Engineering a minibinder against the signal recognition particle 19 kDa protein

The target was the signal recognition particle 19 kDa protein from the TACK group, or possibly one domain of it: MRYKNCLIIWLNYFNRELTRKEGRRIAVNKAIRNPTLNELRDILLSMGYKIIDVKKARYPSSWWVESGYVVIDKDSIASNESKRSILYKTAKEWRRRRGG

The starting design was a 70-residue minibinder: GYEVDGDLFEVEFDGKSFAFELAKDFAYDFFDEMIKKLEKAGDKKRLKEIKKIKKEFDKARAQYLKEEAQ

This is the structural model for those sequences.
Amino acid sequence: MRYKNCLIIWLNYFNRELTRKEGRRIAVNKAIRNPTLNELRDILLSMGYKIIDVKKARYPSSWWVESGYVVIDKDSIASNESKRSILYKTAKEWRRRRGG
Amino acid sequence: GYEVDGDLFEVEFDGKSFAFELAKDFAYDFFDEMIKKLEKAGDKKRLKEIKKIKKEFDKARAQYLKEEAQ
Repeated sequence: MRYKNCLIIWLNYFNRELTRKEGRRIAVNKAIRNPTLNELRDILLSMGYKIIDVKKARYPSSWWVESGYVVIDKDSIASNESKRSILYKTAKEWRRRRGG
Repeated sequence: GYEVDGDLFEVEFDGKSFAFELAKDFAYDFFDEMIKKLEKAGDKKRLKEIKKIKKEFDKARAQYLKEEAQ
């Protein structure tokens, strides 16, 4: 198994153009318009996470959209952080960078 | 080809890379829609390929769910 002890963060979790059924996990008013995989990687790096891999791939529920994911080493995640808190912190920093 | 990596089932199909979460059943909507489109288009090669991928996904997901229940 290539991704033992890792957390997978999909780009589509942040995509404002998608519904929750289509793979968005951030509330639409906090989501990002046309997010890119490079932006996601850079933001996660800036938050101090260790990135194991970055892959372009399509998410089944929104297969018509190019997407991808970032693989984070769980050892670089503080014990009091959850996947949800990471996603919302990431979206907040993303909006700050986009000027929103 | 296809590959299982943790909770992901990874495959290349029609020149595109896909990764399906084994914990989710979202993939079945994709397989159903893609099969219908390929049947309408008469694309026998890709239809055979996508049906094989669906079968392998079913097997990988069944094994994943069995292991998660233990």

The site on the target combined strand residues I8, W10, K55, K56, A57, R58 and Y69 with loop residues M1, R2, Y3, Y59, P60, S61 and W63, a surface rich in aromatic rings and positive charges. Every structure and binding effect described here was computed rather than measured and, however plausible, remains a prediction.

Each step made one or more swaps in the incumbent, the best binder so far. The first incumbent was the starting design, which could not be placed reliably on the target.

Step 1 made the swap F18N in the binder's third strand, where the phenylalanine had no assignable contacts. Predicted binding was weaker. With a small amide in place of the ring, the binder's position remained uncertain, and the swap was dropped.

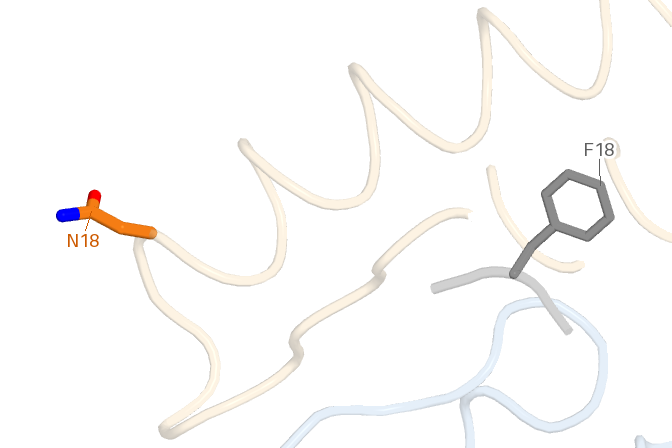
F18N, with the old binder laid onto the new pose, the old side chain gray and the new one orange; target residues, otherwise blue, are too distant to be drawn. These views use one predicted model apiece and draw its polar contacts as dashes; only those that persist from model to model count as bonds in the text.

Step 2, F20V+F26V, put valines in the third strand and first helix, replacing rings with no established partners. Computed binding went down. No dependable pose emerged, and the loss could not be assigned to either swap.

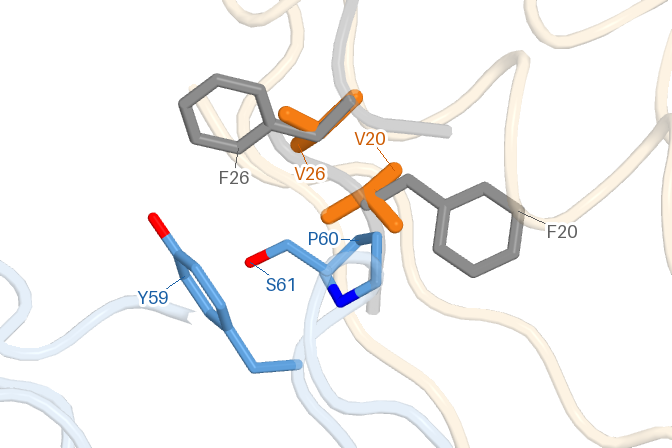
F20V+F26V, with target residues Y59, P60 and S61.

Step 3, A19V+F26Y, enlarged a third-strand alanine and added a hydroxyl to the helix ring, neither of which had defined contacts. The pair was expected to hurt. The complex stayed too uncertain to suggest why.

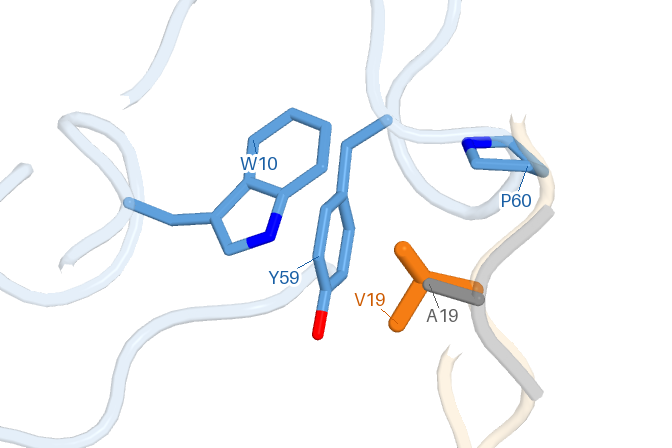
A19V, with the old binder laid onto the new pose beside target residues W10, Y59 and P60.

Step 4 tried L8F in the second strand, where the leucine's partners were unknown. Predicted affinity was lower. The larger, flatter side chain did not settle the binder on the target.

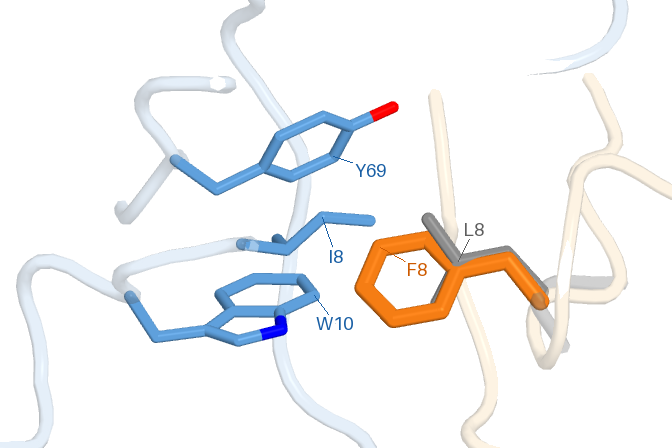
L8F, with target residues I8, W10 and Y69.

Step 5 made the opposite exchange, F30L, at a first-helix position also lacking reliable contacts. Predicted binding was weaker, and the binder's placement remained in doubt.

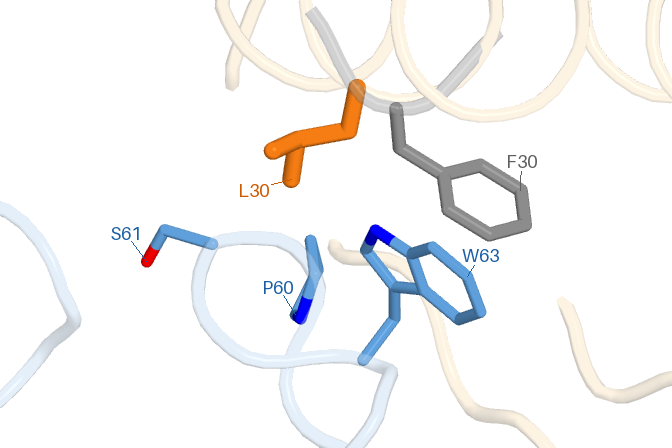
F30L, with target residues P60, S61 and W63.

Step 6 returned to the unplaced second-strand leucine with L8Y. Computed binding went down, again without a trustworthy pose. Neither aromatic ring had improved on leucine in this background.

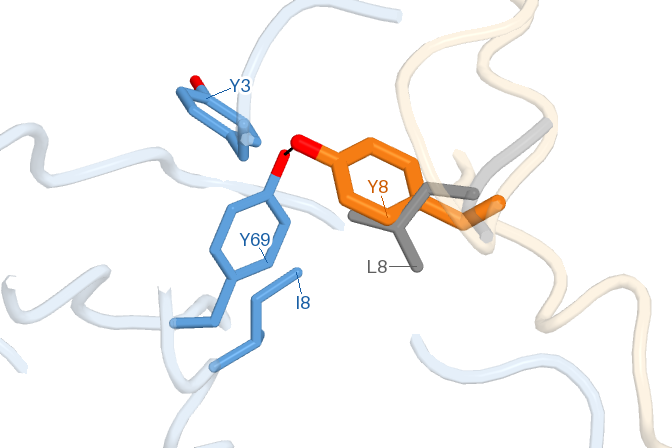
L8Y, with target residues Y3, I8 and Y69.

Step 7, A19L+E21L, made the third strand more hydrophobic at positions with no known partners. Predicted affinity was lower. The added nonpolar surface produced no convincing complex, and the starting design remained the incumbent.

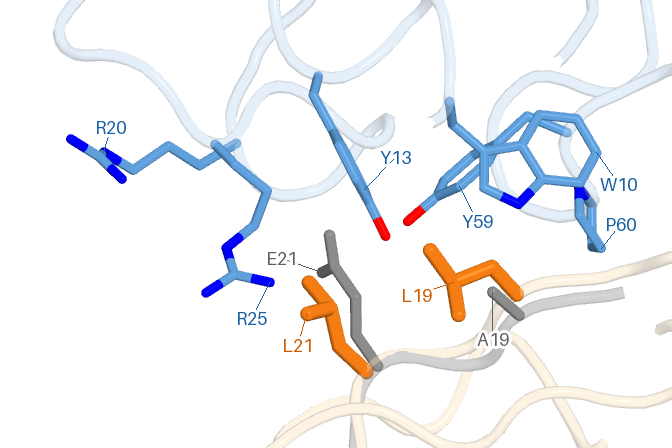
A19L+E21L, with the old binder laid onto the new pose among target residues W10, Y13, R20, R25, Y59 and P60.

Step 8, F26E, replaced the helix phenylalanine, whose contacts were undefined, with an acid. Predicted binding was stronger, and the variant became the incumbent. The binder now took a well-defined pose in which its E26 hydrogen-bonded to target Y59. A flexible carboxylate may have suited this spot beside a target loop better than a bulky ring did.

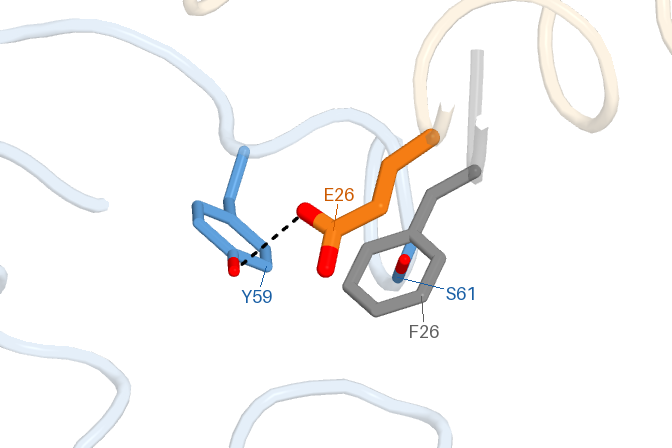
F26E, with target residues Y59 and S61.

Step 9, E33D, shortened a first-helix glutamate that lay against target W63 and hydrogen-bonded to it. Computed binding was essentially unchanged, so the incumbent stayed. Binder D33 made no lasting contact and binder D5 left target Y3, but binder D7 gained packing and a salt bridge with target R2. These changes may have offset one another.

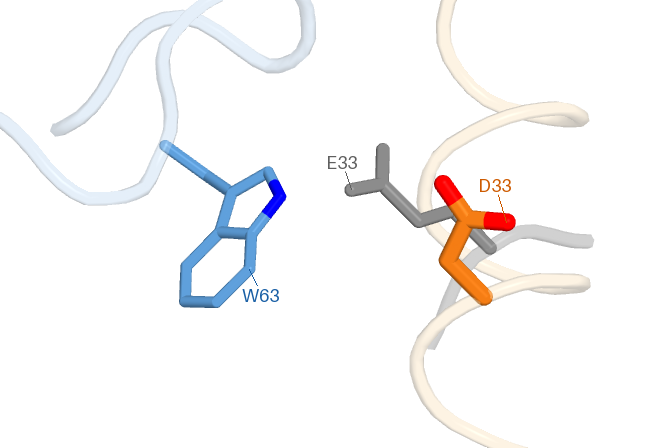
E33D, with target residue W63.

Step 10 tested A19V alone. The alanine rested against target W10, and its backbone hydrogen-bonded to that of target R58. Predicted affinity was far lower, and the swap was rejected. The defined pose was lost altogether. Backbone pairing holds two chains close, so a branched side chain probably had no room beside the tryptophan. That reading also fitted the earlier losses with valine or leucine here, although those involved other swaps.

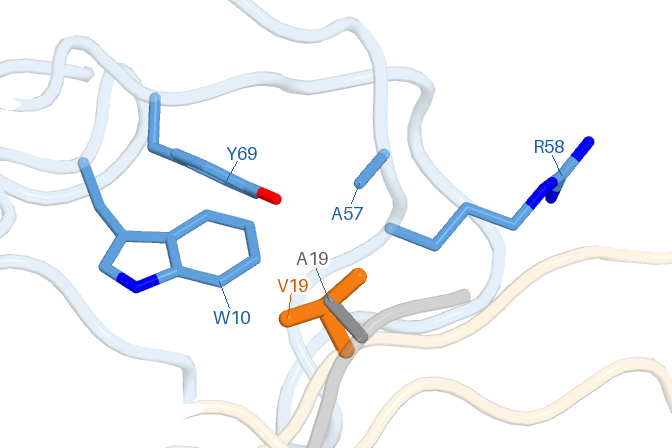
A19V, with target residues W10, A57, R58 and Y69.

Step 11, E26T, replaced the glutamate that hydrogen-bonded to target Y59. Predicted binding was about the same, and the glutamate was retained. The threonine only grazed target S61, while binder E21 picked up a hydrogen bond to target Y59. Either that bond compensated, or the gain in step 8 had owed more to removing phenylalanine than to adding glutamate.

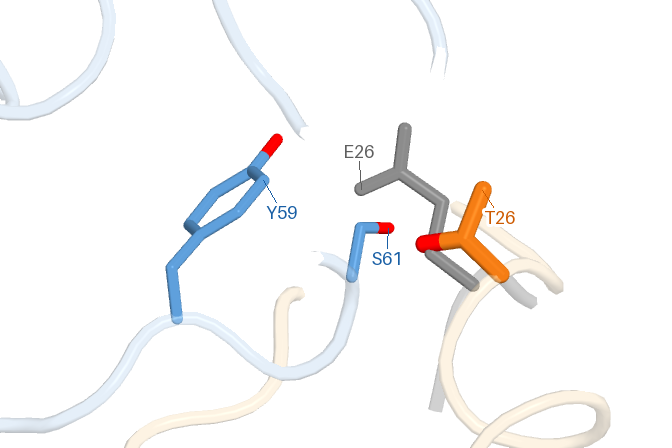
E26T, with target residues Y59 and S61.

Step 12 was D7E+S17P. In the binder, loop residue D7 had no persistent contact, and third-strand S17 shared a backbone hydrogen bond with target R58. Computed binding went up sharply, and both swaps entered the incumbent. The longer E7 reached target I8, while P17 packed against target A57 and kept the backbone bond. Proline lacks an amide hydrogen, but its carbonyl can still accept a hydrogen bond, and its ring may have steadied the strand for pairing. Neither swap was tested alone, so the credit could not be divided.

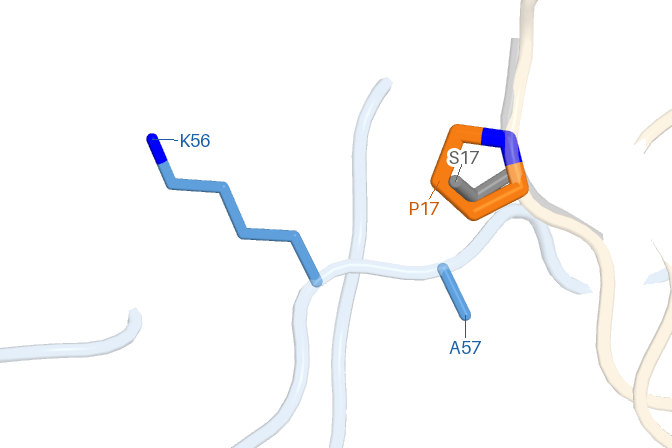
S17P, with target residues K56 and A57.

Step 13, L8V+E26I, changed a leucine nestled against target Y3, I8 and Y69, along with the glutamate bonded to target Y59. The pair was expected to hurt and was set aside. The valine touched only target I8, and the isoleucine packed against target Y59. Binder A19 gained contact with target Y69, while binder E7 lost target I8. Valine was perhaps too short to span the hydrophobic patch, though its effect was not isolated.

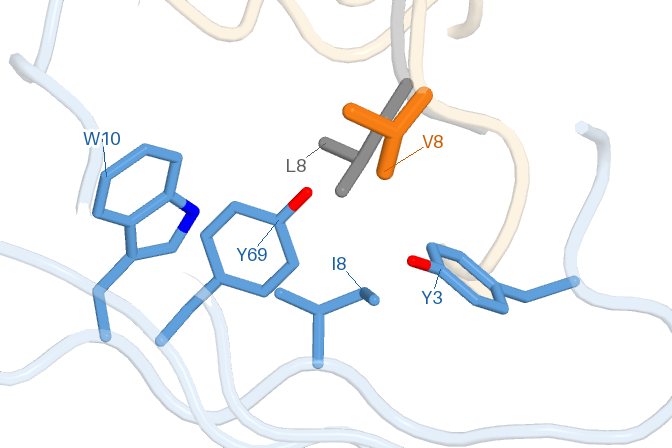
L8V, with target residues Y3, I8, W10 and Y69.

Step 14, L8M+E26L, began from the same residues and contacts. Predicted affinity held roughly level, leaving the incumbent in place. The pose shifted, with the methionine lying against target Y3, W10 and Y69 and making a backbone hydrogen bond to target M1. The new leucine merely brushed target Y59, P60 and S61. Binder E7 traded target I8 for packing and a salt bridge with target R2, binder A19 reached target Y69, and binder D5 lost target Y3. A long, flexible side chain seemed able to cover the patch, but the rearrangement brought no net gain.

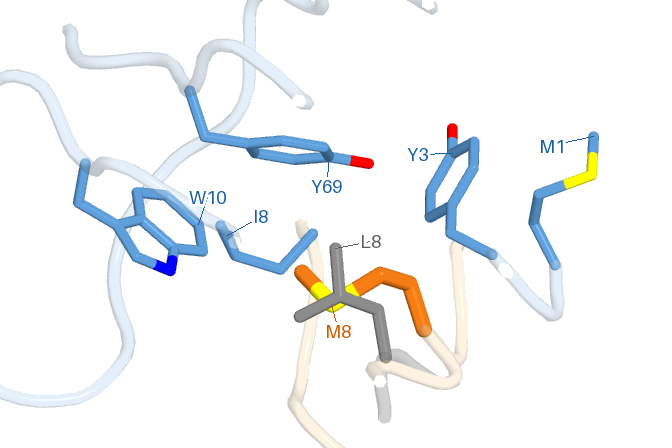
L8M, with target residues M1, Y3, I8, W10 and Y69.

Step 15, E10R, reversed a charge in the second strand. The glutamate had formed salt bridges with target R2 and K55 and a hydrogen bond with target Y69. Predicted binding was stronger, and the swap was carried forward. The arginine sat near those same positive residues, which would ordinarily repel it, while binder G6 gained a backbone hydrogen bond to target R2. That bond may have contributed, but the arginine's own contacts did not explain the result.

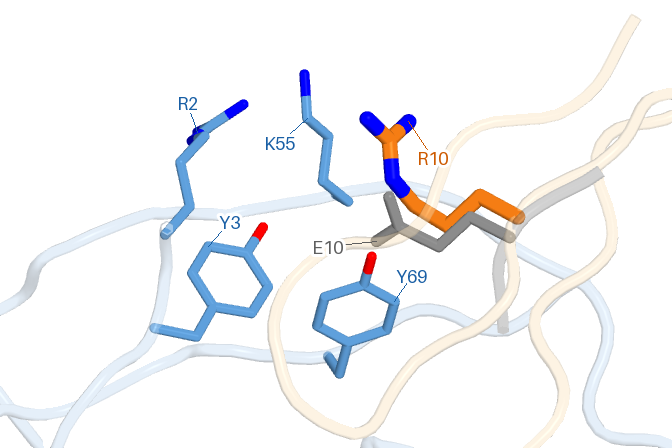
E10R, with target residues R2, Y3, K55 and Y69.

Step 16, P17W, replaced the proline that touched target A57 and paired with the backbone of target R58. Computed binding went down, so proline stayed. Tryptophan kept the backbone bond but lost the packing, although binder R10 now lay against target K55 and hydrogen-bonded to target Y69. Since serine, proline and tryptophan all made the backbone bond, proline's advantage here probably came from its compact fit or its rigidity.

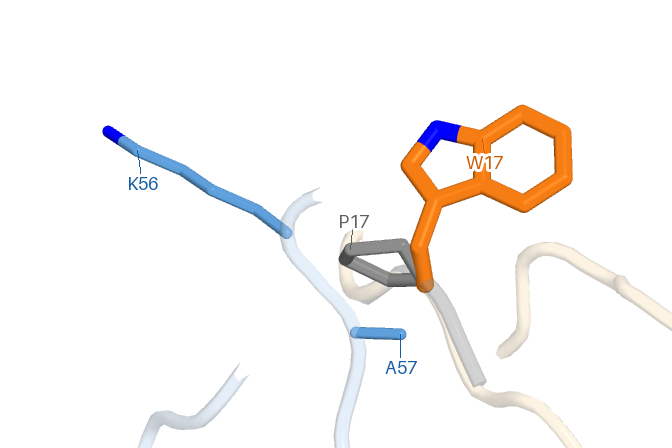
P17W, with target residues K56 and A57.

Step 17, R10L, removed the positive charge lying near target R2 and K55. Predicted affinity was lower, and the swap was discarded. The leucine scarcely reached target Y69. Binder E26 recovered a hydrogen bond to target Y59, but binder G6 lost its backbone bond to target R2. Of the residues compared at binder position 10, arginine alone came with that backbone bond, which suggested an indirect effect on the nearby loop.

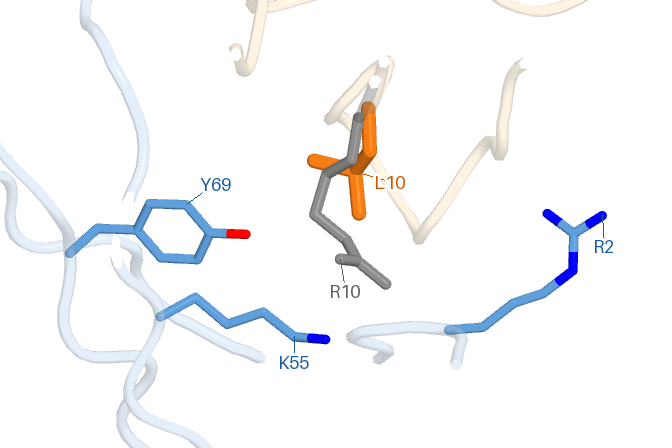
R10L, with target residues R2, K55 and Y69.

The best design overall carried D7E+E10R+S17P+F26E, with a confidently modelled interface and far stronger predicted binding than the start: GYEVDGELFRVEFDGKPFAFELAKDEAYDFFDEMIKKLEKAGDKKRLKEIKKIKKEFDKARAQYLKEEAQ

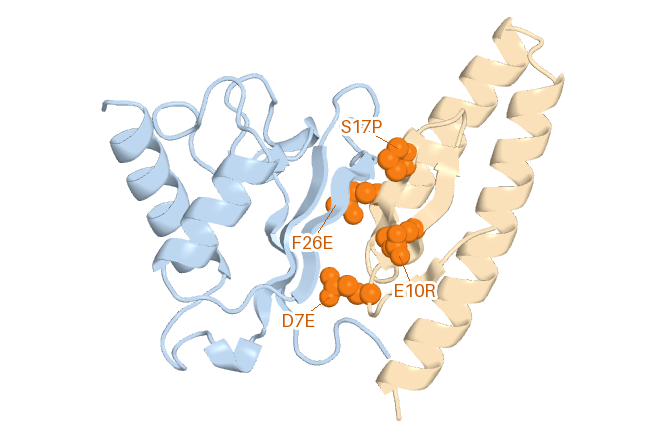
The whole final complex, with the target pale blue, the binder pale orange and the side chains that differ from the start shown as orange spheres.

The predictions favored a binder whose third strand paired with the backbone of target R58 through positions 17 and 19, with a compact proline against target A57 and a small alanine against target W10. Around this pairing, binder K16 and F18 lay against target R58, binder F20 and F30 covered target P60, and binder F18, F30 and M34 met target W63. Replacing those phenylalanines was expected to hurt, though this was tried only before a pose was established, and at position 20 only alongside another swap.

At the other side of the site, the predictions favored a leucine-sized nonaromatic side chain at binder position 8, against target I8 and Y69, with binder E7 also reaching target I8. Binder D5 lay against target R2 and Y3 and formed a salt bridge with the former, whose backbone bonded to binder G6. Arginine was preferred at binder position 10 despite the neighboring positive charges. Position 26 accepted glutamate or threonine and held no steady contact in the final model. The binder choices to avoid, by these predictions, were phenylalanine at 26, an aromatic ring or perhaps valine at 8, leucine at 10, tryptophan at 17 and, above all, added bulk at 19.